# Substitutions in a minibinder against a DUF4440 protein

The target was a bacterial DUF4440 domain-containing protein.

Target sequence: MHNQEIKQLIEAADDAINKEDFEGLMEFYSADAVLVVRPGVIAKGKAQIRTAFAAIAEFVNHNLTVKQGNMCILEAGDTAMVLSRTLLDVGQKTDADHHSIERKATYVFKRDSDNRWRCIIDNSYGAELLDAAEQEI

Starting minibinder sequence: SESEIEEIEKQFIGRIRELRRFKEDIMKKARKSSDDDDSSDEAKKYEEVLEFLDEKFDSRLKPMLEALDEVESQ

Folding the sequences together gives this model.
Amino acid sequence: MHNQEIKQLIEAADDAINKEDFEGLMEFYSADAVLVVRPGVIAKGKAQIRTAFAAIAEFVNHNLTVKQGNMCILEAGDTAMVLSRTLLDVGQKTDADHHSIERKATYVFKRDSDNRWRCIIDNSYGAELLDAAEQEI
Amino acid sequence: SESEIEEIEKQFIGRIRELRRFKEDIMKKARKSSDDDDSSDEAKKYEEVLEFLDEKFDSRLKPMLEALDEVESQ
């Protein structure tokens, strides 16, 4: 049963994001992981992913927090797919510009060569990528 | 190389910092306009500028990722 392990990994990644420990955060990802930064904007590998997080943090003036709501974890062999309600708070809570975003994220994990689970696909937009791909859908 | 990656990252973060500061200035003006005026026309104009700035963030990120990808492929 790896559901608790995968959930704990995601919670640790959220904690690293919220502390802006982006160097430490890279242990969550496999070496060849991809991150959907926005629809149509993909970061590939740890260097690009770390830089994307740093850019996002800078753009929101270091006022982003992330946590997860309900999760559904589907495990098959050395692979797991996670559907999760990702909850994003942008801006300080006392600020007039504070707002909250919910996304139905998809994560894919694989068991790495050192026998640890690592994220290989981080897609916080989930199926919304279909909408960005074409207006004729 | 790693030093090339760090230089690309440093230049990019600097440009994002400039964009963020401009966005903050626009947001401050939008808040001040809303407080002084019941009209939504000026507030709507500021929201259009803020949306444009978010698009500028995306358009700067894509070339940076491509530059990093080029360096990593060498």
């Amino acid at each position: 049963m790896h559901n608790q392990e995968i959930k704990q990994l995601i919670e640790a990644a959220d904690d690293a994001i919220n502390k802006e420990d982006f160097e430490g955060l890279m242990e969550f990802y496999s070496a060849d992981a991809v991150l959907v930064v926005r629809p149509g904007v993909i970061a590939k590998g740890k260097a690009q992913i770390r830089t994307a997080f740093a850019a996002i943090a800078e753009f929101v003036n270091h006022n982003l927090t992330v946590k997860q709501g309900n999760m559904c974890i589907l495990e098959a062999g050395d692979t797991a797919m996670v559907l999760s309600r990702t909850l994003l708070d942008v801006g300080q809570k006392t600020d007039a510009d504070h707002h909250s975003i919910e996304r139905k994220a998809t994560y894919v994990f694989k068991r790495d060569s050192d026998n640890r689970w690592r994220c290989i696909i981080d897609n916080s937009y989930g199926a919304e990528l279909l909408d960005a791909a074409e207006q004729e859908i | 190389s790693e030093s090339e990656i760090e230089e690309i990252e440093k230049q990019f973060i600097g440009r994002i910092r400039e964009l963020r500061r401009f966005k903050e200035d626009i947001m401050k003006k939008a808040r001040k306009s809303s407080d002084d005026d019941d009209s939504s026309d000026e507030a709507k104009k500021y929201e259009e500028v803020l949306e444009f700035l978010d698009e500028k963030f995306d358009s700067r990120l894509k070339p940076m990722l491509e530059a990093l990808d080029e360096v990593e492929s060498q």

All structures, and all gains or losses in binding, were computed rather than measured.

## 1. K62A

The first round removed the charge of K62, which lay in the binder's second helix against target V41. Predicted affinity was essentially unchanged by K62A, and the starting design remained the baseline. Alanine only grazed V41, suggesting that the lysine's packing had contributed little.

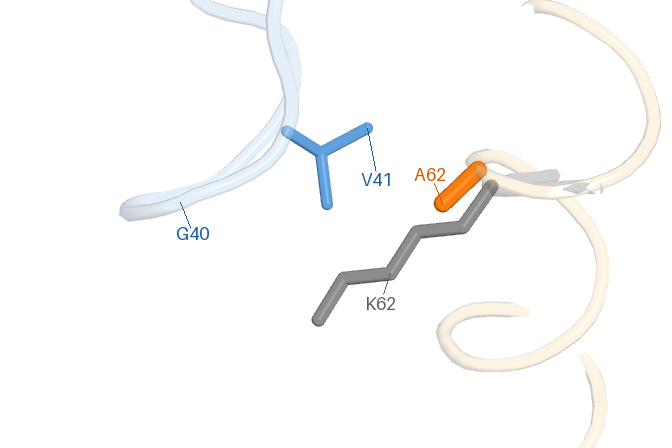
K62A beside target G40 and V41, with the old side chain gray, the new one orange and target residues blue. Throughout, dashed lines are the polar contacts of just the one model drawn; the description keeps to bonds found in a majority of the models.

## 2. R20E

R20E reversed a charge in the first helix, where arginine formed a salt bridge with target E58, hydrogen-bonded to its backbone and rested against target F59 and N61. The modelled interaction got weaker, and the substitution was dropped. The glutamate could not be placed reliably, although repulsion from E58 was a plausible cause.

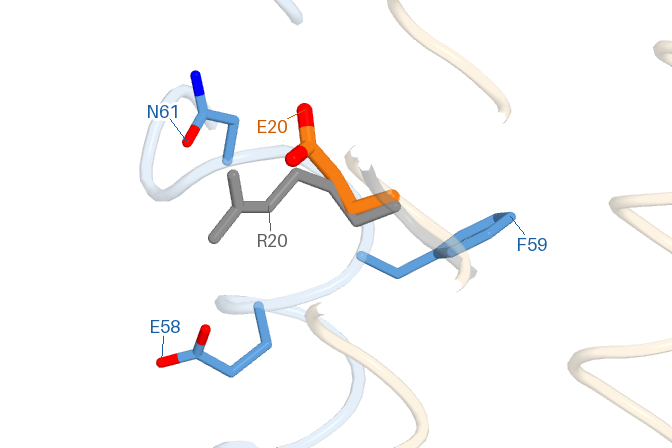
R20E with target E58, F59 and N61.

## 3. D58F

Binder D58, in the second helix, lay against target R38 and paired with its charge. With D58F, predicted affinity was far higher, and this design became the baseline. The ring packed against target V37 and R38, while binder E55 took over the salt bridge. Binder K62 also gained a hydrogen bond to the backbone of target G40. Phenylalanine probably buried nonpolar surface without leaving R38 unpaired.

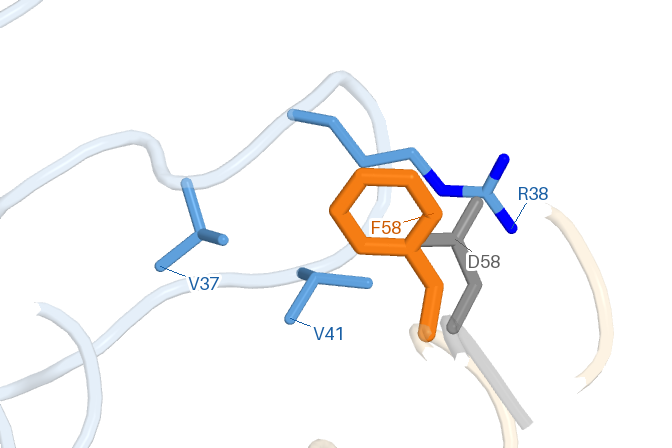
D58F with target V37, R38 and V41.

## 4. E6R

E6R replaced a glutamate early in the first helix that had no consistent contact with the target. The variant was predicted to bind more tightly and was carried forward. Arginine formed a salt bridge with target E23, which apparently outweighed its closeness to the positive charge of target R50.

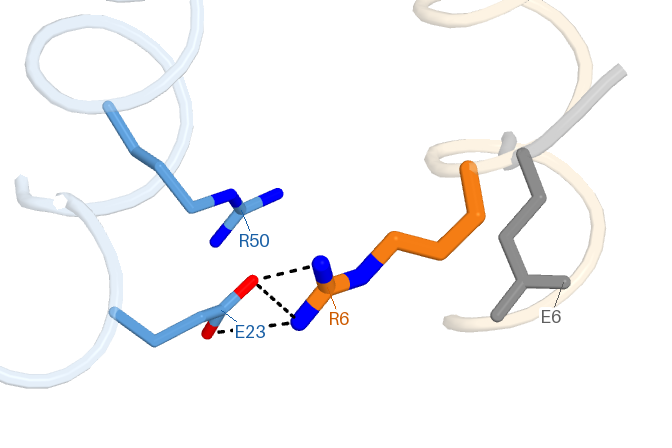
E6R with target E23 and R50.

## 5. I16L, R20N, F57M and L68T

This round combined I16L, R20N, F57M and L68T. Binder I16 and R20 had both contacted target E58 and F59, with R20 also reaching target N61. Binder F57 had covered target A55, I56 and F59, and binder L68 had met target Q48 and T51. Predicted affinity decreased sharply, and all four were discarded. The model gave no dependable placement for the new residues, and no single substitution could be blamed.

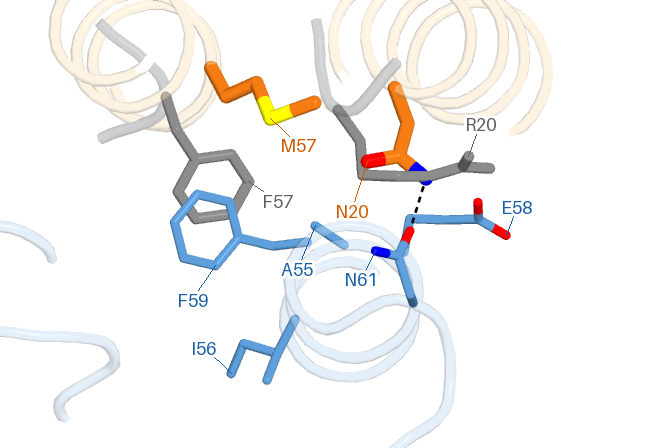
R20N and F57M with target A55, I56, E58, F59 and N61.

## 6. L53G

L53G removed a second-helix side chain that only brushed target F59. The design was less likely to bind, by the model, so leucine stayed. Glycine remained marginally in touch with F59, but binder D54 lost its packing there and binder E24 lost its hydrogen bond to target N61. The flexibility of glycine may have destabilized the helix.

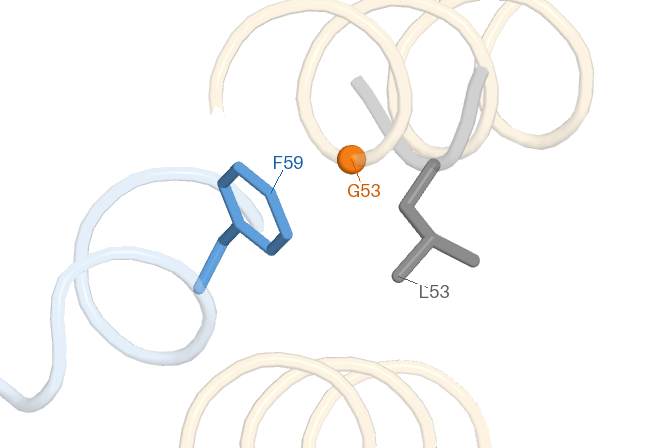
L53G with target F59.

## 7. I16A

Binder I16 packed against target E58 and F59 before I16A shortened it. Predicted affinity was lower, and the baseline stood. Alanine touched target A55 and E58 but no longer reached F59, a loss of hydrophobic contact that seemed costly with the neighboring residues unchanged.

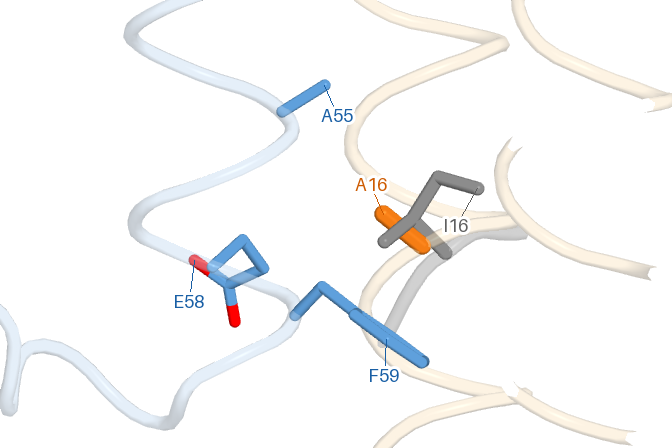
I16A with target A55, E58 and F59.

## 8. M27Q

M27Q put a polar amide in place of a first-helix methionine that had no stable target contact in the baseline. The modelled interaction was about as strong as before, and the substitution was not adopted. Glutamine reached target D97 while binder D54 lost contact with target F59, changes that may have offset each other.

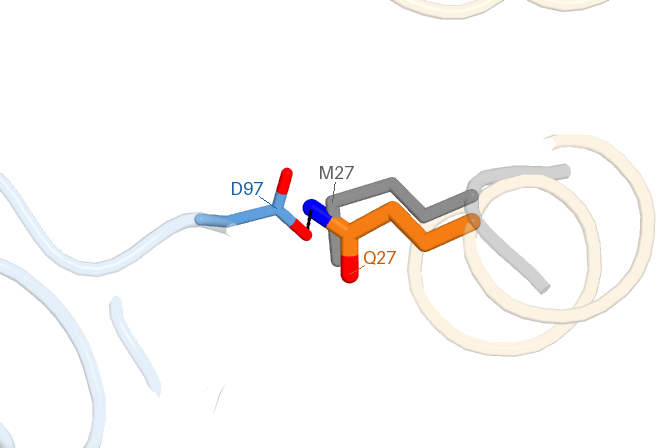
M27Q with target D97.

## 9. R20H

R20H replaced the arginine that paired with target E58 and leaned on target F59 and N61. The variant was predicted to bind far more weakly and was set aside. Histidine kept that packing and hydrogen-bonded to the backbones of E58 and F59. Farther along the helix, however, binder E9 lost its hydrogen bond to target T51, and binder I13 left target A54 and A55. Accommodating the ring may have shifted the first helix.

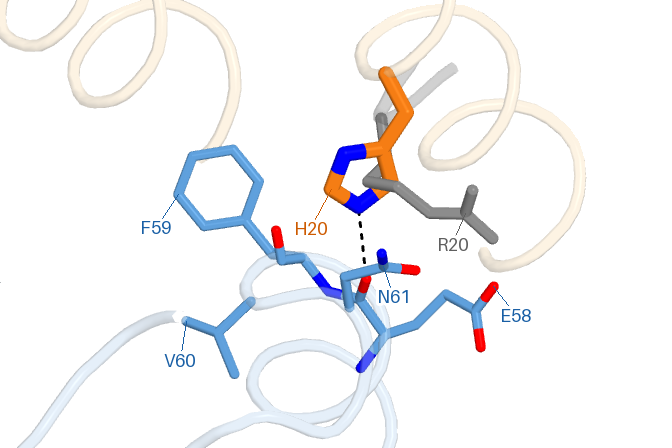
R20H with target E58, F59, V60 and N61.

## 10. E72N

Near the binder's C-terminus, E72 made only glancing contact with target A47 and Q48. E72N left predicted affinity about level, and the baseline was kept. Asparagine just skimmed A47, consistent with a peripheral position of little influence.

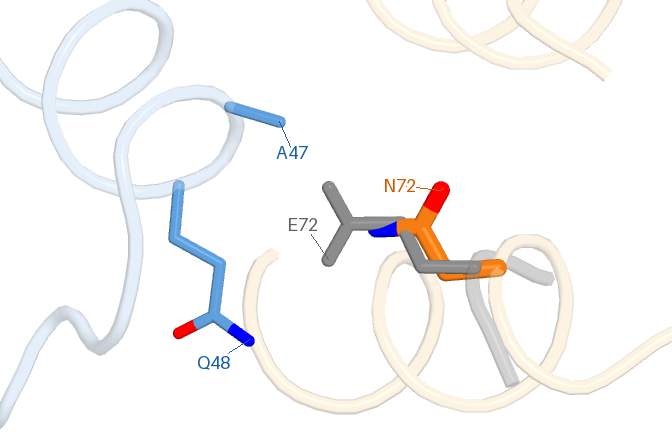
E72N with target A47 and Q48.

## 11. L68V

L68V shortened a second-helix residue that rested on target Q48 and T51. Predicted affinity decreased, and leucine was retained. Valine met target A47 and Q48 but not T51, and binder I13 and L61 also lost packing. The smaller side chain was probably too short to span this part of the target helix.

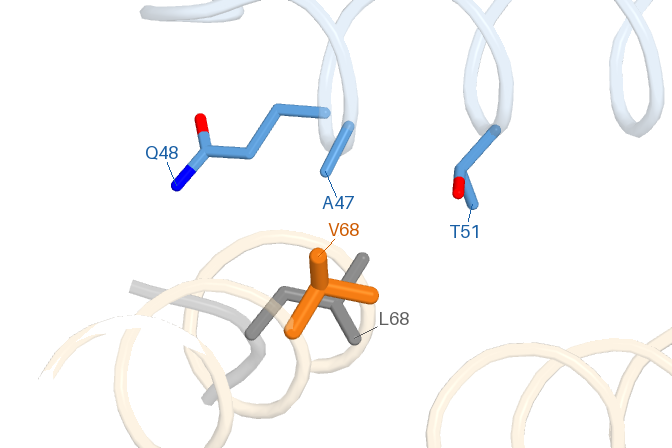
L68V with target A47, Q48 and T51.

## 12. I16A, R20G, M27Q and M64A

This round combined I16A, R20G, M27Q and M64A. Binder I16 had touched target E58 and F59, and binder R20 had paired with E58 while contacting target F59 and N61. Neither methionine had a persistent target contact. The modelled interaction got stronger, and all four entered the baseline.

Binder A16 sat against target A55, and the backbone of G20 hydrogen-bonded to target N61. Binder Q27 grazed target D97, while A64 still had no steady partner. Alone, I16A had been unfavorable and M27Q neutral, and the other two were never isolated, so the gain belonged to the set. Small residues at both 16 and 20 may have let the helix settle differently against the target.

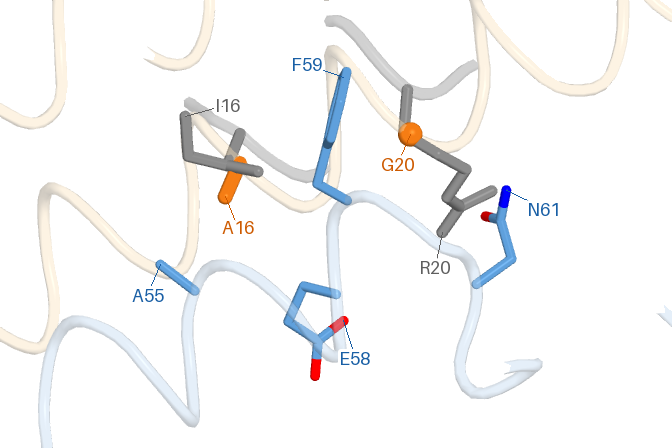
R20G and I16A with target A55, E58, F59 and N61.

## 13. R17K

R17K kept the positive charge of a first-helix residue that packed against target E58 and formed a salt bridge with it. Predicted affinity hardly moved, so arginine remained. Lysine preserved the packing without the salt bridge, suggesting that this ion pair added little.

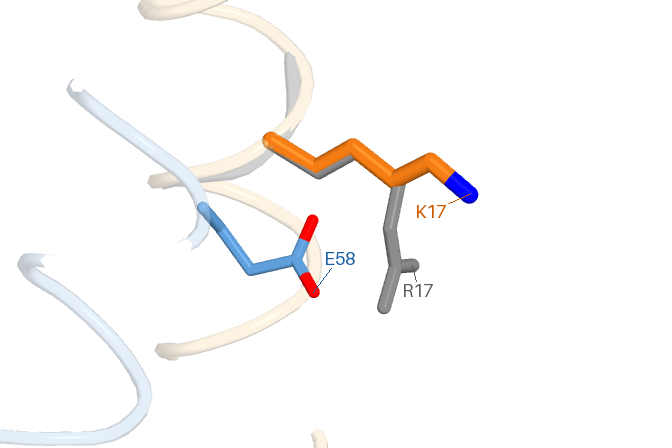
R17K with target E58.

## 14. L65N

Binder L65 lay against target A43 and Q48, where a strand ran beside a helix. With L65N the design was predicted to bind more weakly, and the baseline did not change. Asparagine hydrogen-bonded to the backbone of target I42 and, through its own backbone, to Q48. It no longer touched A43, however, and binder L68 lost target T51. The new bonds probably did not repay the cost of taking an amide out of water.

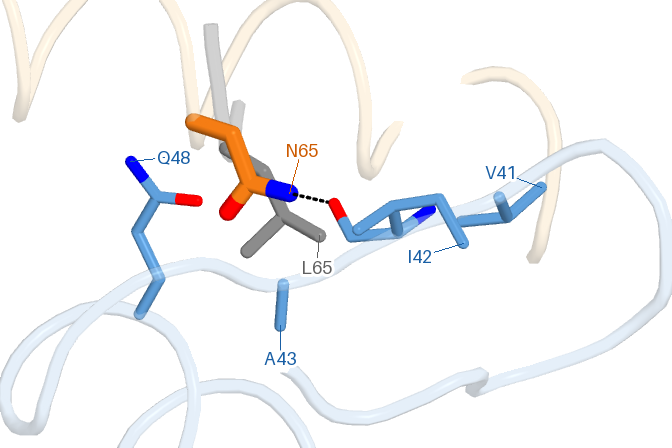
L65N with target V41, I42, A43 and Q48.

## 15. A30L

A30L enlarged a first-helix residue that lacked any lasting target contact. By the model, binding was about as likely as before, and alanine was kept. Leucine found no steady partner either, so its added hydrophobic surface presumably went unused at the interface.

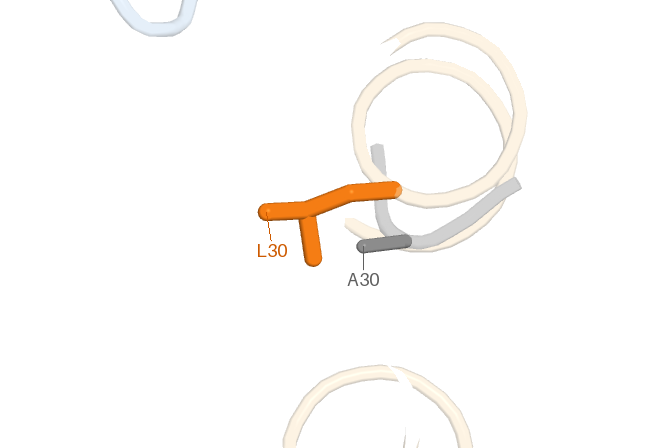
A30L, with no target residue near enough to be drawn.

## 16. L68I

L68I changed the branching of the side chain lying on target Q48 and T51. Predicted affinity increased, making this the new baseline. Isoleucine kept both contacts, while binder L65 gained packing against T51 and binder R6 against target R50. Since valine is also β-branched but had fared worse, the benefit probably required isoleucine's length as well as its shape.

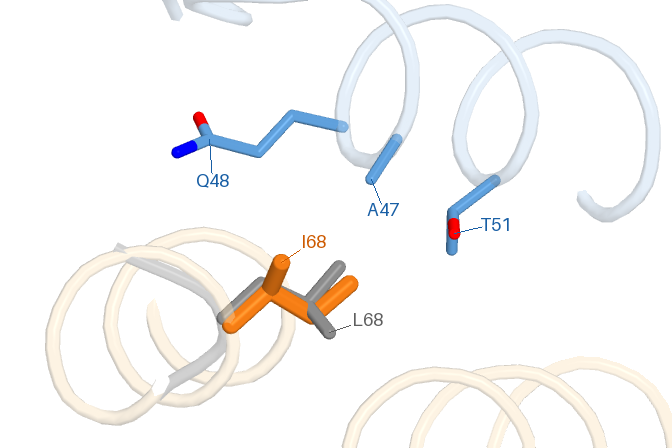
L68I with target A47, Q48 and T51.

## 17. L65N

L65N was now applied alongside binder I68, in a baseline where L65 touched target A43, Q48 and T51. The modelled interaction got weaker, and the substitution was rejected. Asparagine made the same hydrogen bonds to target I42 and Q48 as in round 14, but gave up A43 and T51, and binder I68 also lost T51. The repeated result pointed to a preference for nonpolar packing here.

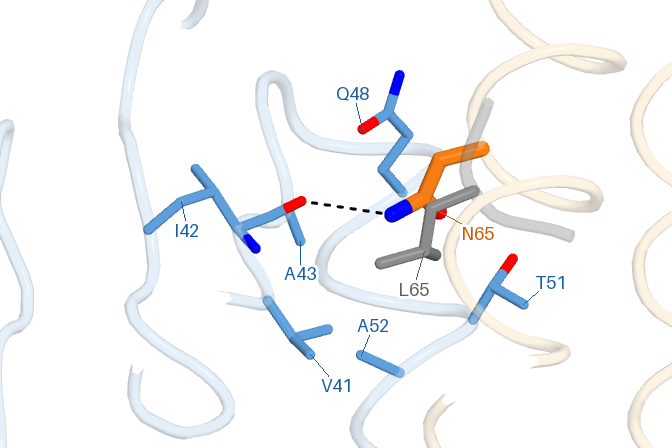
L65N with target V41, I42, A43, Q48, T51 and A52.

## The final design and the target's preferences

The best design came from round 16 and carried E6R, I16A, R20G, M27Q, D58F, M64A and L68I. Its interface was modelled with confidence, and its predicted affinity was far higher than that of the starting design.

Final sequence: SESEIREIEKQFIGRARELGRFKEDIQKKARKSSDDDDSSDEAKKYEEVLEFLDEKFFSRLKPALEAIDEVESQ

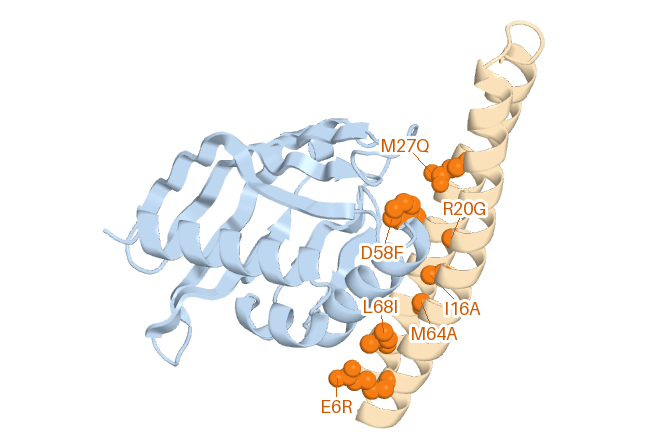
The final complex, with the target pale blue, the binder pale orange and side chains that differ from the start as orange spheres.

On the binder's second helix, the predictions favored hydrophobic side chains: phenylalanine at 58 against target V37 and R38, leucine at 65 against target A43, Q48 and T51, and isoleucine at 68 across Q48 and T51. Binder F57 and L61 extended this surface, as did F12, I13 and L19 on the first helix, although none was varied alone.

On the first helix, they favored arginine at 6 to pair with target E23, near the salt bridge between binder E9 and target R50. Either arginine or lysine served at 17. Alanine at 16 and glycine at 20 were favored as part of a set with Q27 and A64, whereas single substitutions at binder positions 27, 30, 62 and 72 made little difference.

The predictions argued against glutamate or histidine at binder position 20, alanine at 16 on its own, glycine at 53, valine at 68 and asparagine at 65. In the model, new hydrogen bonds to this target were a poor exchange for well-fitted nonpolar packing at position 65.